# Designing a minibinder for an Spx/MgsR family protein

The target is an Spx/MgsR family RNA polymerase-binding regulatory protein from Gammaproteobacteria.

Target sequence, possibly a single domain: MLTIYGIKSCDTCRKALAYLKAHDIEHKFHDVRDDGMDMQMLERWARSVGWEKLLNKRSLTWRKVPEADRGGMTREKALRMILEQPTLMKRPVFEARRYTAVGFSEKRFSDFLDKLK

Starting binder: PSFEAILRETKRRLEEQGPEVAEFYLDDVFQRYDFELEAAGGSGAAAEEIDEILYELQYRFEQLLREYRRRRRRRRRHQ

In silico complex, binder last:
């Protein structure tokens, strides 16, 4: 089972969902704001791809974080910040079996699917 | 979309749906820029160019917000 995590109104998440439907790929969508997000999810994804790949330091949300709070980044701090403000996390996140991928383009998603074969 | 198209859509959402909706739209644009840069290998020159675009978008959005809030304060004062 493939699960896609994101925010349903996000353009990139909508493009990813449209791709999955057009190619008849069975999936579940989990909206991290509407359906919730917890530390167990974040720890699982961070174990797979690293917290640095999850945290989007180019997000508008990151730029609005007070400068004093942006220094001294650690795994624990990053995941706690994402838990409080999900728009700090890169989206979508794909998860299938033990594999995790972050972000969507047709090429990168095709590579992810190859790992599942 | 182009820089000007992004600002036009941001302003439209701000005027029609308010600051929260406009901010989320722009944040989604920021996510797309970051992803495209990362997918292209994240070179120093390209990263600098992208960061300049994001800085300018944020600056222009903050100007739009200031004008929006000023117009709302004027309308309340005249009631």
């Amino acid at each position: 089972m493939l699960t896609i995590y994101g925010i349903k109104s996000c353009d990139t998440c909508r493009k990813a969902l449209a791709y999955l439907k057009a190619h008849d790929i069975e999936h579940k969508f989990h909206d991290v704001r509407d359906d919730g997000m917890d530390m167990q999810m974040l720890e699982r994804w961070a174990r797979s791809v690293g917290w640095e790949k999850l945290l989007n330091k180019r997000s508008l949300t990151w730029r609005k974080v007070p400068e004093a709070d942006r220094g001294g980044m650690t795994r624990e701090k990053a995941l706690r910040m994402i838990l409080e403000q999900p728009t700090l996390m890169k989206r979508p996140v794909f998860e299938a079996r033990r594999y995790t991928a972050v972000g969507f383009s047709e090429k990168r998603f095709s590579d992810f699917l190859d790992k599942l074969k | 979309p182009s820089f000007e198209a992004i600002l036009r859509e941001t302003k439209r959402r701000l005027e029609e749906q308010g600051p929260e909706v406009a901010e989320f739209y722009l944040d989604d644009v920021f996510q797309r820029y970051d992803f495209e840069l990362e997918a292209a290998g994240g070179s120093g020159a390209a990263a600098e160019e992208i960061d300049e675009i994001l800085y300018e978008l944020q600056y222009r959005f903050e100007q739009l917000l200031r004008e929006y809030r000023r117009r709302r304060r004027r309308r309340r004062r005249h009631q």

All structures here are computed, so every effect on binding is a prediction rather than a measurement.

## The face of binder helix 2

The first design puts alanine in place of Phe24, glutamate in place of Asp34 and tyrosine in place of Phe35. This form is predicted to grip the target less tightly than the starting binder, which remains the incumbent, or best design so far. Ala24 gives up the ring's packing against target Ile7, Ser9, Cys10 and Thr87. Glu34 keeps its salt bridges, while Tyr35 shifts to hydrogen-bond with the backbone of target Arg91. Lost packing is a plausible cost, though no change is isolated.

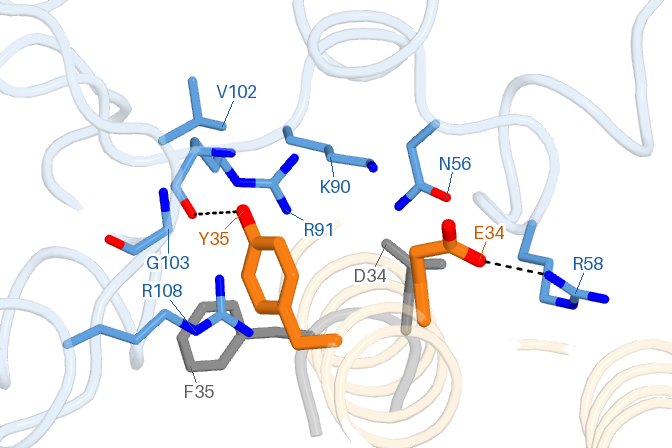
Tyrosine in place of Phe35 and glutamate in place of Asp34 near target Arg58, Lys90 and Arg91, with old side chains gray, new ones orange and target residues blue. In every panel, a dashed line is a polar contact in that particular model; some don't hold up in repeat predictions, and the text doesn't count them.

Next come glutamate in place of Phe35 and, on helix 3, glutamine in place of Asp51 and aspartate in place of Tyr55. Note that these changes are expected to weaken the complex greatly. No reliable pose emerges, so we know only what is at stake: Phe35's packing against target Gly103, Phe104, Ser105 and Arg108, and Asp51's salt bridge to target Arg58.

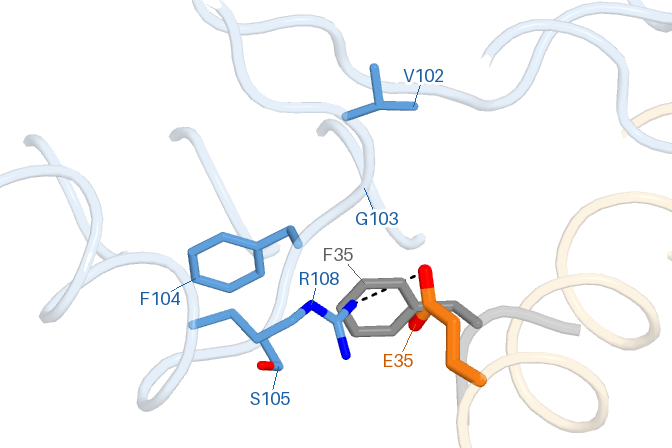
Glutamate in place of Phe35, with target Gly103, Phe104 and Arg108.

Now take glutamate in place of Asp34 alone. Next to the incumbent, this variant is predicted to bind about equally well, and it is not kept. Either acid reaches target Arg58 and Lys90, which suggests that the first design suffers from its changes at 24 or 35.

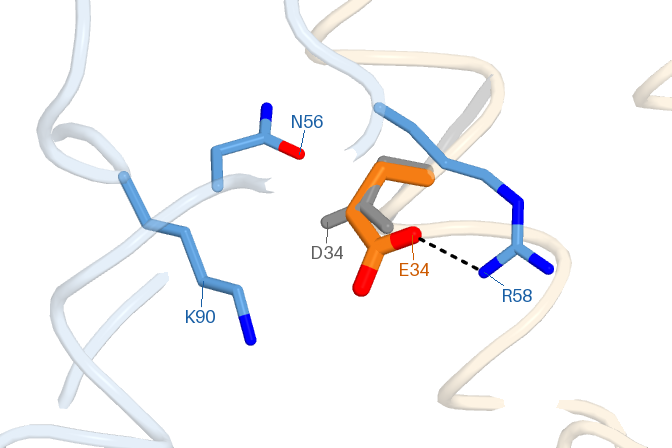
Glutamate in place of Asp34, with target Asn56, Arg58 and Lys90.

The variant with serine in place of Asp27 is predicted to bind far worse. Aspartate hydrogen-bonds to the target backbone at Leu60 and Thr61 and to that threonine's side chain, and it pairs with target Arg91. Serine manages only a hydrogen bond to the arginine, probably because it lacks the carboxylate's reach and charge.

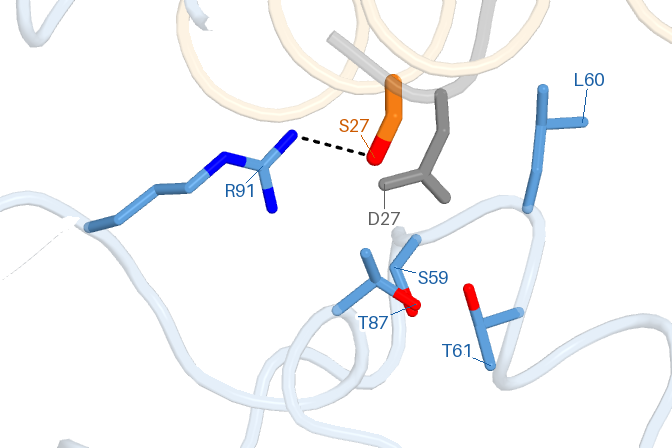
Serine in place of Asp27, with target Leu60, Thr61 and Arg91.

## Around target Arg58, Leu60 and Arg63

Consider aspartate in place of Glu20, aspartate in place of Tyr55 and glutamate in place of Gln58. This form is predicted to grip more tightly, and it becomes the incumbent with all three changes. Tyr55 only grazes target Arg63, and Gln58 rests against that arginine and target Leu60. Both replacements form salt bridges with the arginine, while position 20 makes no lasting contact before or after. Charge pairing is the likely benefit, but no single change can claim it.

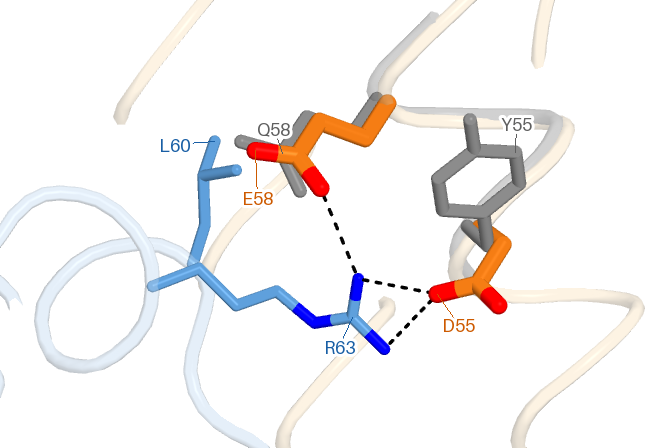
Glutamate in place of Gln58 and aspartate in place of Tyr55, with target Leu60 and Arg63.

Isoleucine in place of Leu54 is expected to weaken the complex. It keeps leucine's contact with target Arg58 and adds target Arg63. However, binder Phe30 loses its packing against target Ser59 and Arg63, and binder Asp27 loses its hydrogen bond to the side chain of target Thr61. The different branching may unsettle these neighbors.

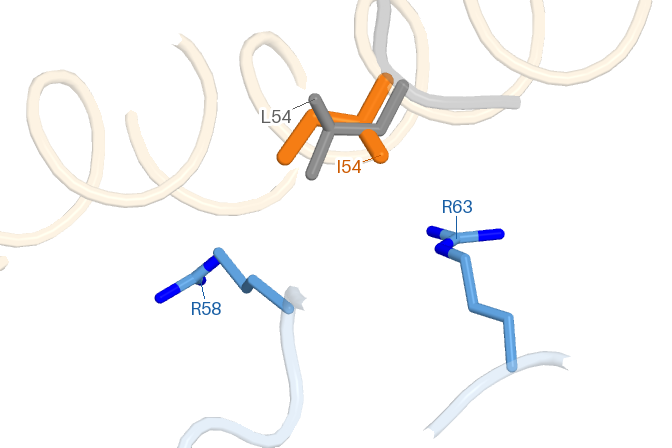
Isoleucine in place of Leu54, with target Arg58 and Arg63.

The next design has proline in place of Glu23, lysine in place of Phe30 and phenylalanine in place of Asp34. Beside the incumbent, its predicted binding is far worse, and its placement is uncertain. The old acids pair with target Lys64, Arg58 and Lys90, and the old ring covers target Leu60 and its surroundings. Proline may distort the helix, and lysine may repel the target's arginines.

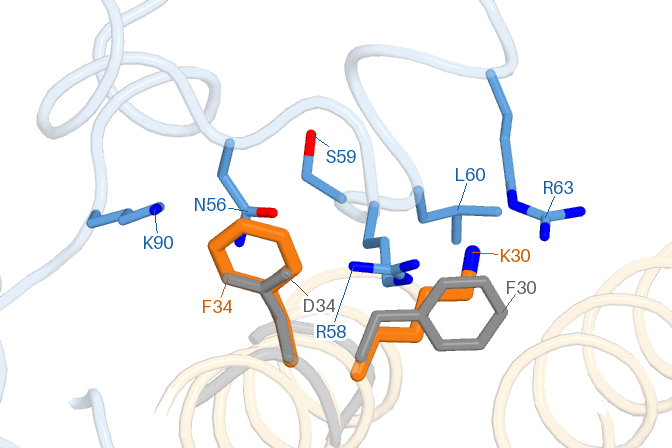
Lysine in place of Phe30 and phenylalanine in place of Asp34, laid onto the earlier pose near target Arg58, Leu60, Arg63 and Lys90.

## Around target Asp11, Arg91 and Phe104

The variant with asparagine in place of Gln31 is predicted to bind about as well, and glutamine stays. Both amides lie against target Arg91 and hydrogen-bond to its backbone, so either length appears to serve.

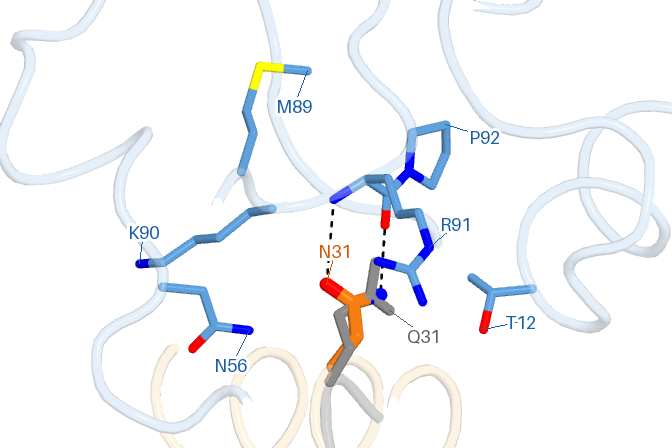
Asparagine in place of Gln31, with target Asn56, Met89 and Arg91.

Now combine valine in place of Asp28, glutamate in place of Leu54 and valine in place of Glu58. This form is modelled as gripping far less tightly, with no dependable pose. The changes remove the acids that pair with target Arg91 and Arg63 and the leucine that lies against target Arg58, but their costs cannot be separated.

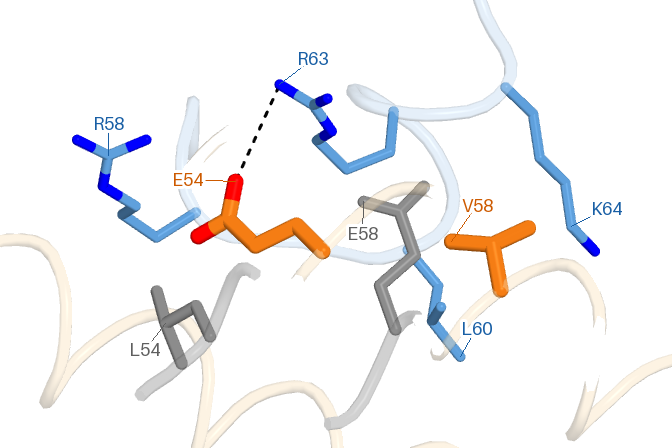
Valine in place of Glu58 and glutamate in place of Leu54, with target Arg58, Leu60 and Arg63.

Another design puts alanine in place of Asp28, tyrosine in place of Gln31 and tyrosine in place of Phe35. Note that this set is expected to weaken the complex severely, and its new contacts are unresolved. Alanine cannot reproduce Asp28's salt bridge to target Arg91 or its hydrogen bond to the backbone of target Asp11, and Tyr31 may crowd a site that accepts amides.

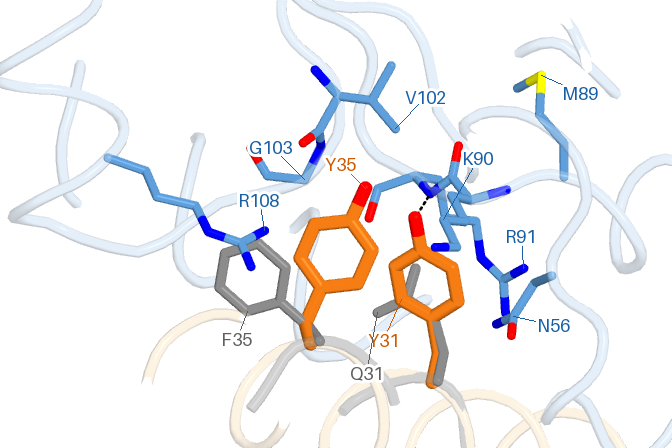
Tyrosines in place of Gln31 and Phe35, with target Asn56, Arg91 and Gly103.

With glutamate in place of Phe35 alone, the binder is predicted to bind about as well as the incumbent, which stays. The ring's packing gives way to a salt bridge with target Arg108, while binder Glu38 loses its bridge to target Lys90. The ring therefore seems dispensable, and Glu35 alone is unlikely to explain the second design's result.

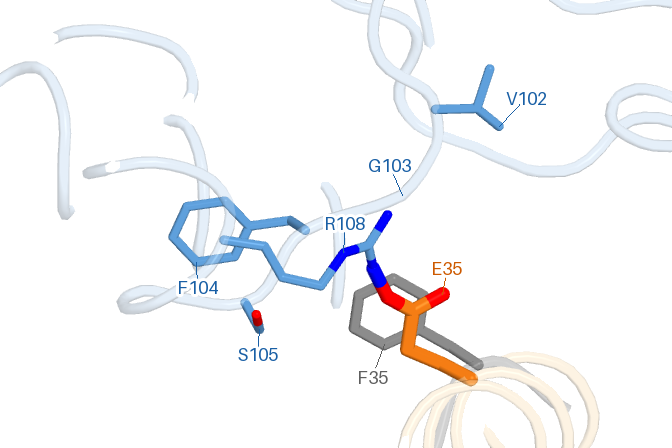
Glutamate in place of Phe35, with target Phe104, Ser105 and Arg108.

The variant with asparagine in place of Phe35 is predicted to bind far better and becomes the incumbent. Asn35 trades the ring's contacts for packing against target Thr12 and a hydrogen bond to the backbone of target Phe104. Meanwhile, binder Arg32 settles against target Asp11, and binder Glu38 switches from target Lys90 to Arg58. A short amide seems well suited to this exposed stretch of target backbone.

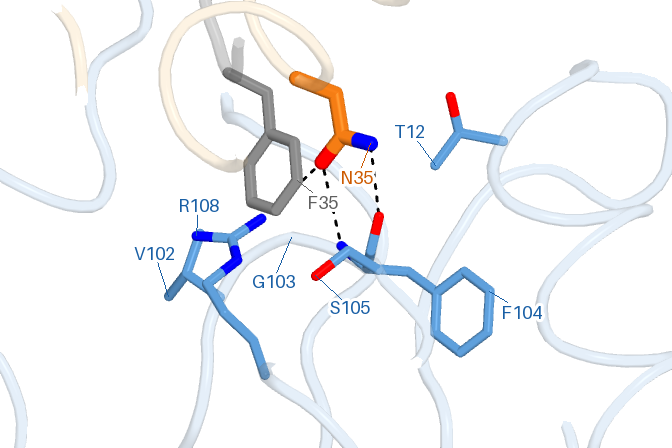
Asparagine in place of Phe35, with target Thr12, Phe104 and Arg108.

Next are threonine in place of Asp27, lysine in place of Arg32 and lysine in place of Glu36. This form is predicted to grip far less tightly and cannot be placed reliably. In the incumbent, Arg32 pairs with target Asp11 and Glu36 only brushes target Lys15. Given the serine result, losing Asp27's polar network is the leading suspect.

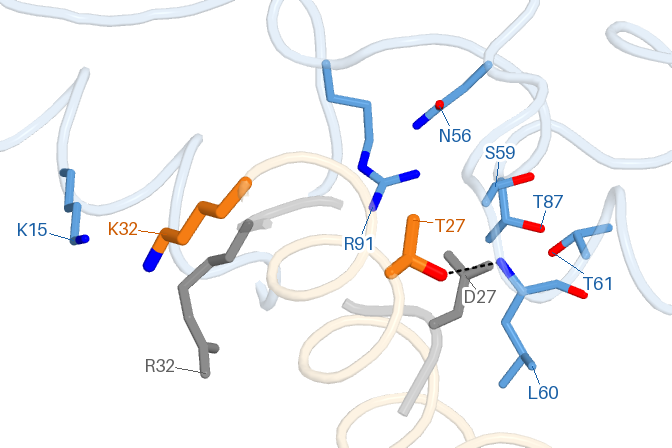
Threonine in place of Asp27 and lysine in place of Arg32, with target Lys15, Thr61 and Arg91.

Together, tyrosine in place of Asp28, glutamate in place of Phe30 and tryptophan in place of Asn35 are expected to weaken the complex greatly. Without a trustworthy pose, we can only infer why. Bulky rings replace small residues that hydrogen-bond to the target backbone, and a charge replaces the ring against target Leu60.

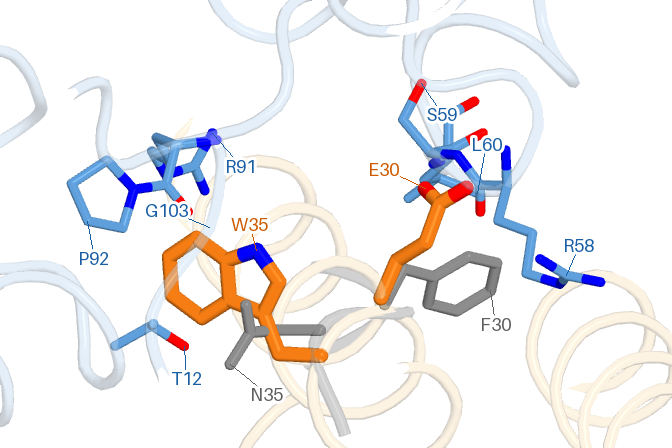
Tryptophan in place of Asn35 and glutamate in place of Phe30, laid onto the earlier pose near target Thr12, Leu60 and Arg91.

## Where both helices meet target Arg58

Take glutamate in place of Asp51. Compared with the incumbent, this variant is predicted to bind about equally well, so aspartate stays. The longer acid keeps the salt bridge to target Arg58 and also reaches target Arg63, while binder Arg32 loses its packing against target Asp11. An added salt bridge need not bring a net gain.

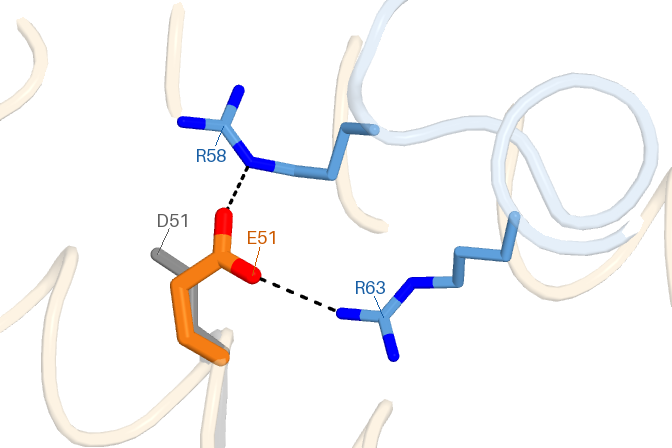
Glutamate in place of Asp51, with target Arg58 and Arg63.

The variant with tryptophan in place of Leu54 is predicted to bind far worse. The ring lies against target Arg63 instead of Arg58. Binder Asn35 loses its hydrogen bond to target Phe104, and binder Glu38 its bridge to target Arg58, suggesting that bulk on helix 3 disturbs helix 2.

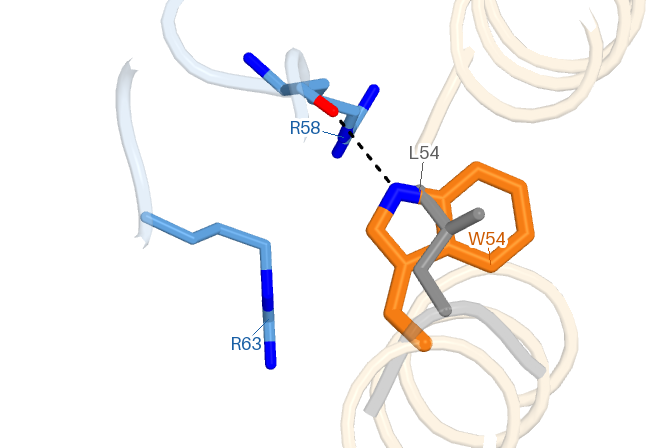
Tryptophan in place of Leu54, with target Arg58 and Arg63.

With glutamine in place of Asn35, the binder is predicted to grip less tightly. Glutamine hydrogen-bonds to the target backbone at Arg91 as well as Phe104, but leaves target Thr12. Binder Arg32's packing and Glu38's salt bridge also disappear, so the longer side chain may alter how the helix sits.

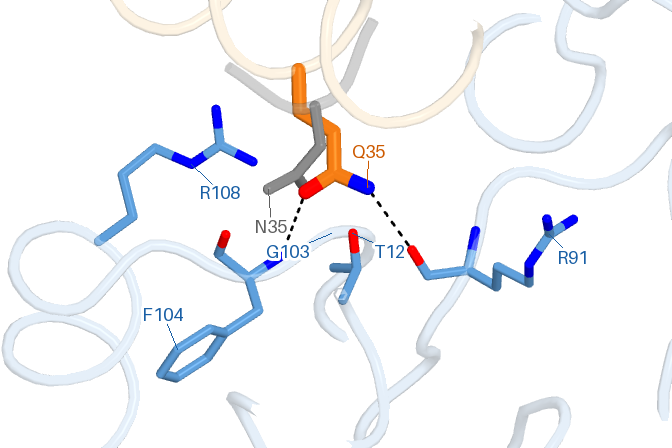
Glutamine in place of Asn35, with target Thr12, Arg91 and Phe104.

## The whole interface

The best design overall carries Asp20, Asn35, Asp55 and Glu58. It is predicted to bind far better than the starting binder, and its interface is modelled with confidence.

Final binder: PSFEAILRETKRRLEEQGPDVAEFYLDDVFQRYDNELEAAGGSGAAAEEIDEILDELEYRFEQLLREYRRRRRRRRRHQ

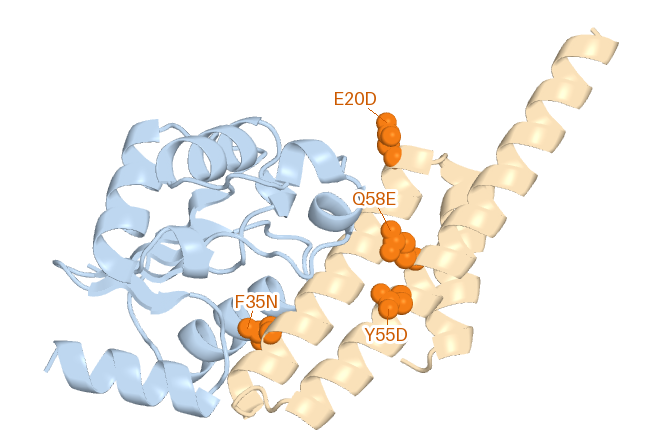
The final complex, with the target pale blue, the binder pale orange and side chains that differ from the start as orange spheres.

The predictions favor an acidic binder face against this target's basic residues. On helix 2, single changes give the clearest support to aspartate at 27, by target Thr61 and Arg91, and asparagine at 35, by target Thr12 and Phe104. Binder Phe24, Asp28 and Phe30 also look worth keeping, although that evidence comes from combined changes. Position 31 accepts either amide, and position 34 either acid.

On helix 3, the predictions favor leucine at 54 and an acid at 51 against target Arg58, with acids at 55 and 58, supported jointly, facing target Arg63. They argue against isoleucine or tryptophan at binder position 54, against lengthening Asn35 to glutamine, and against giving up the carboxylate at 27.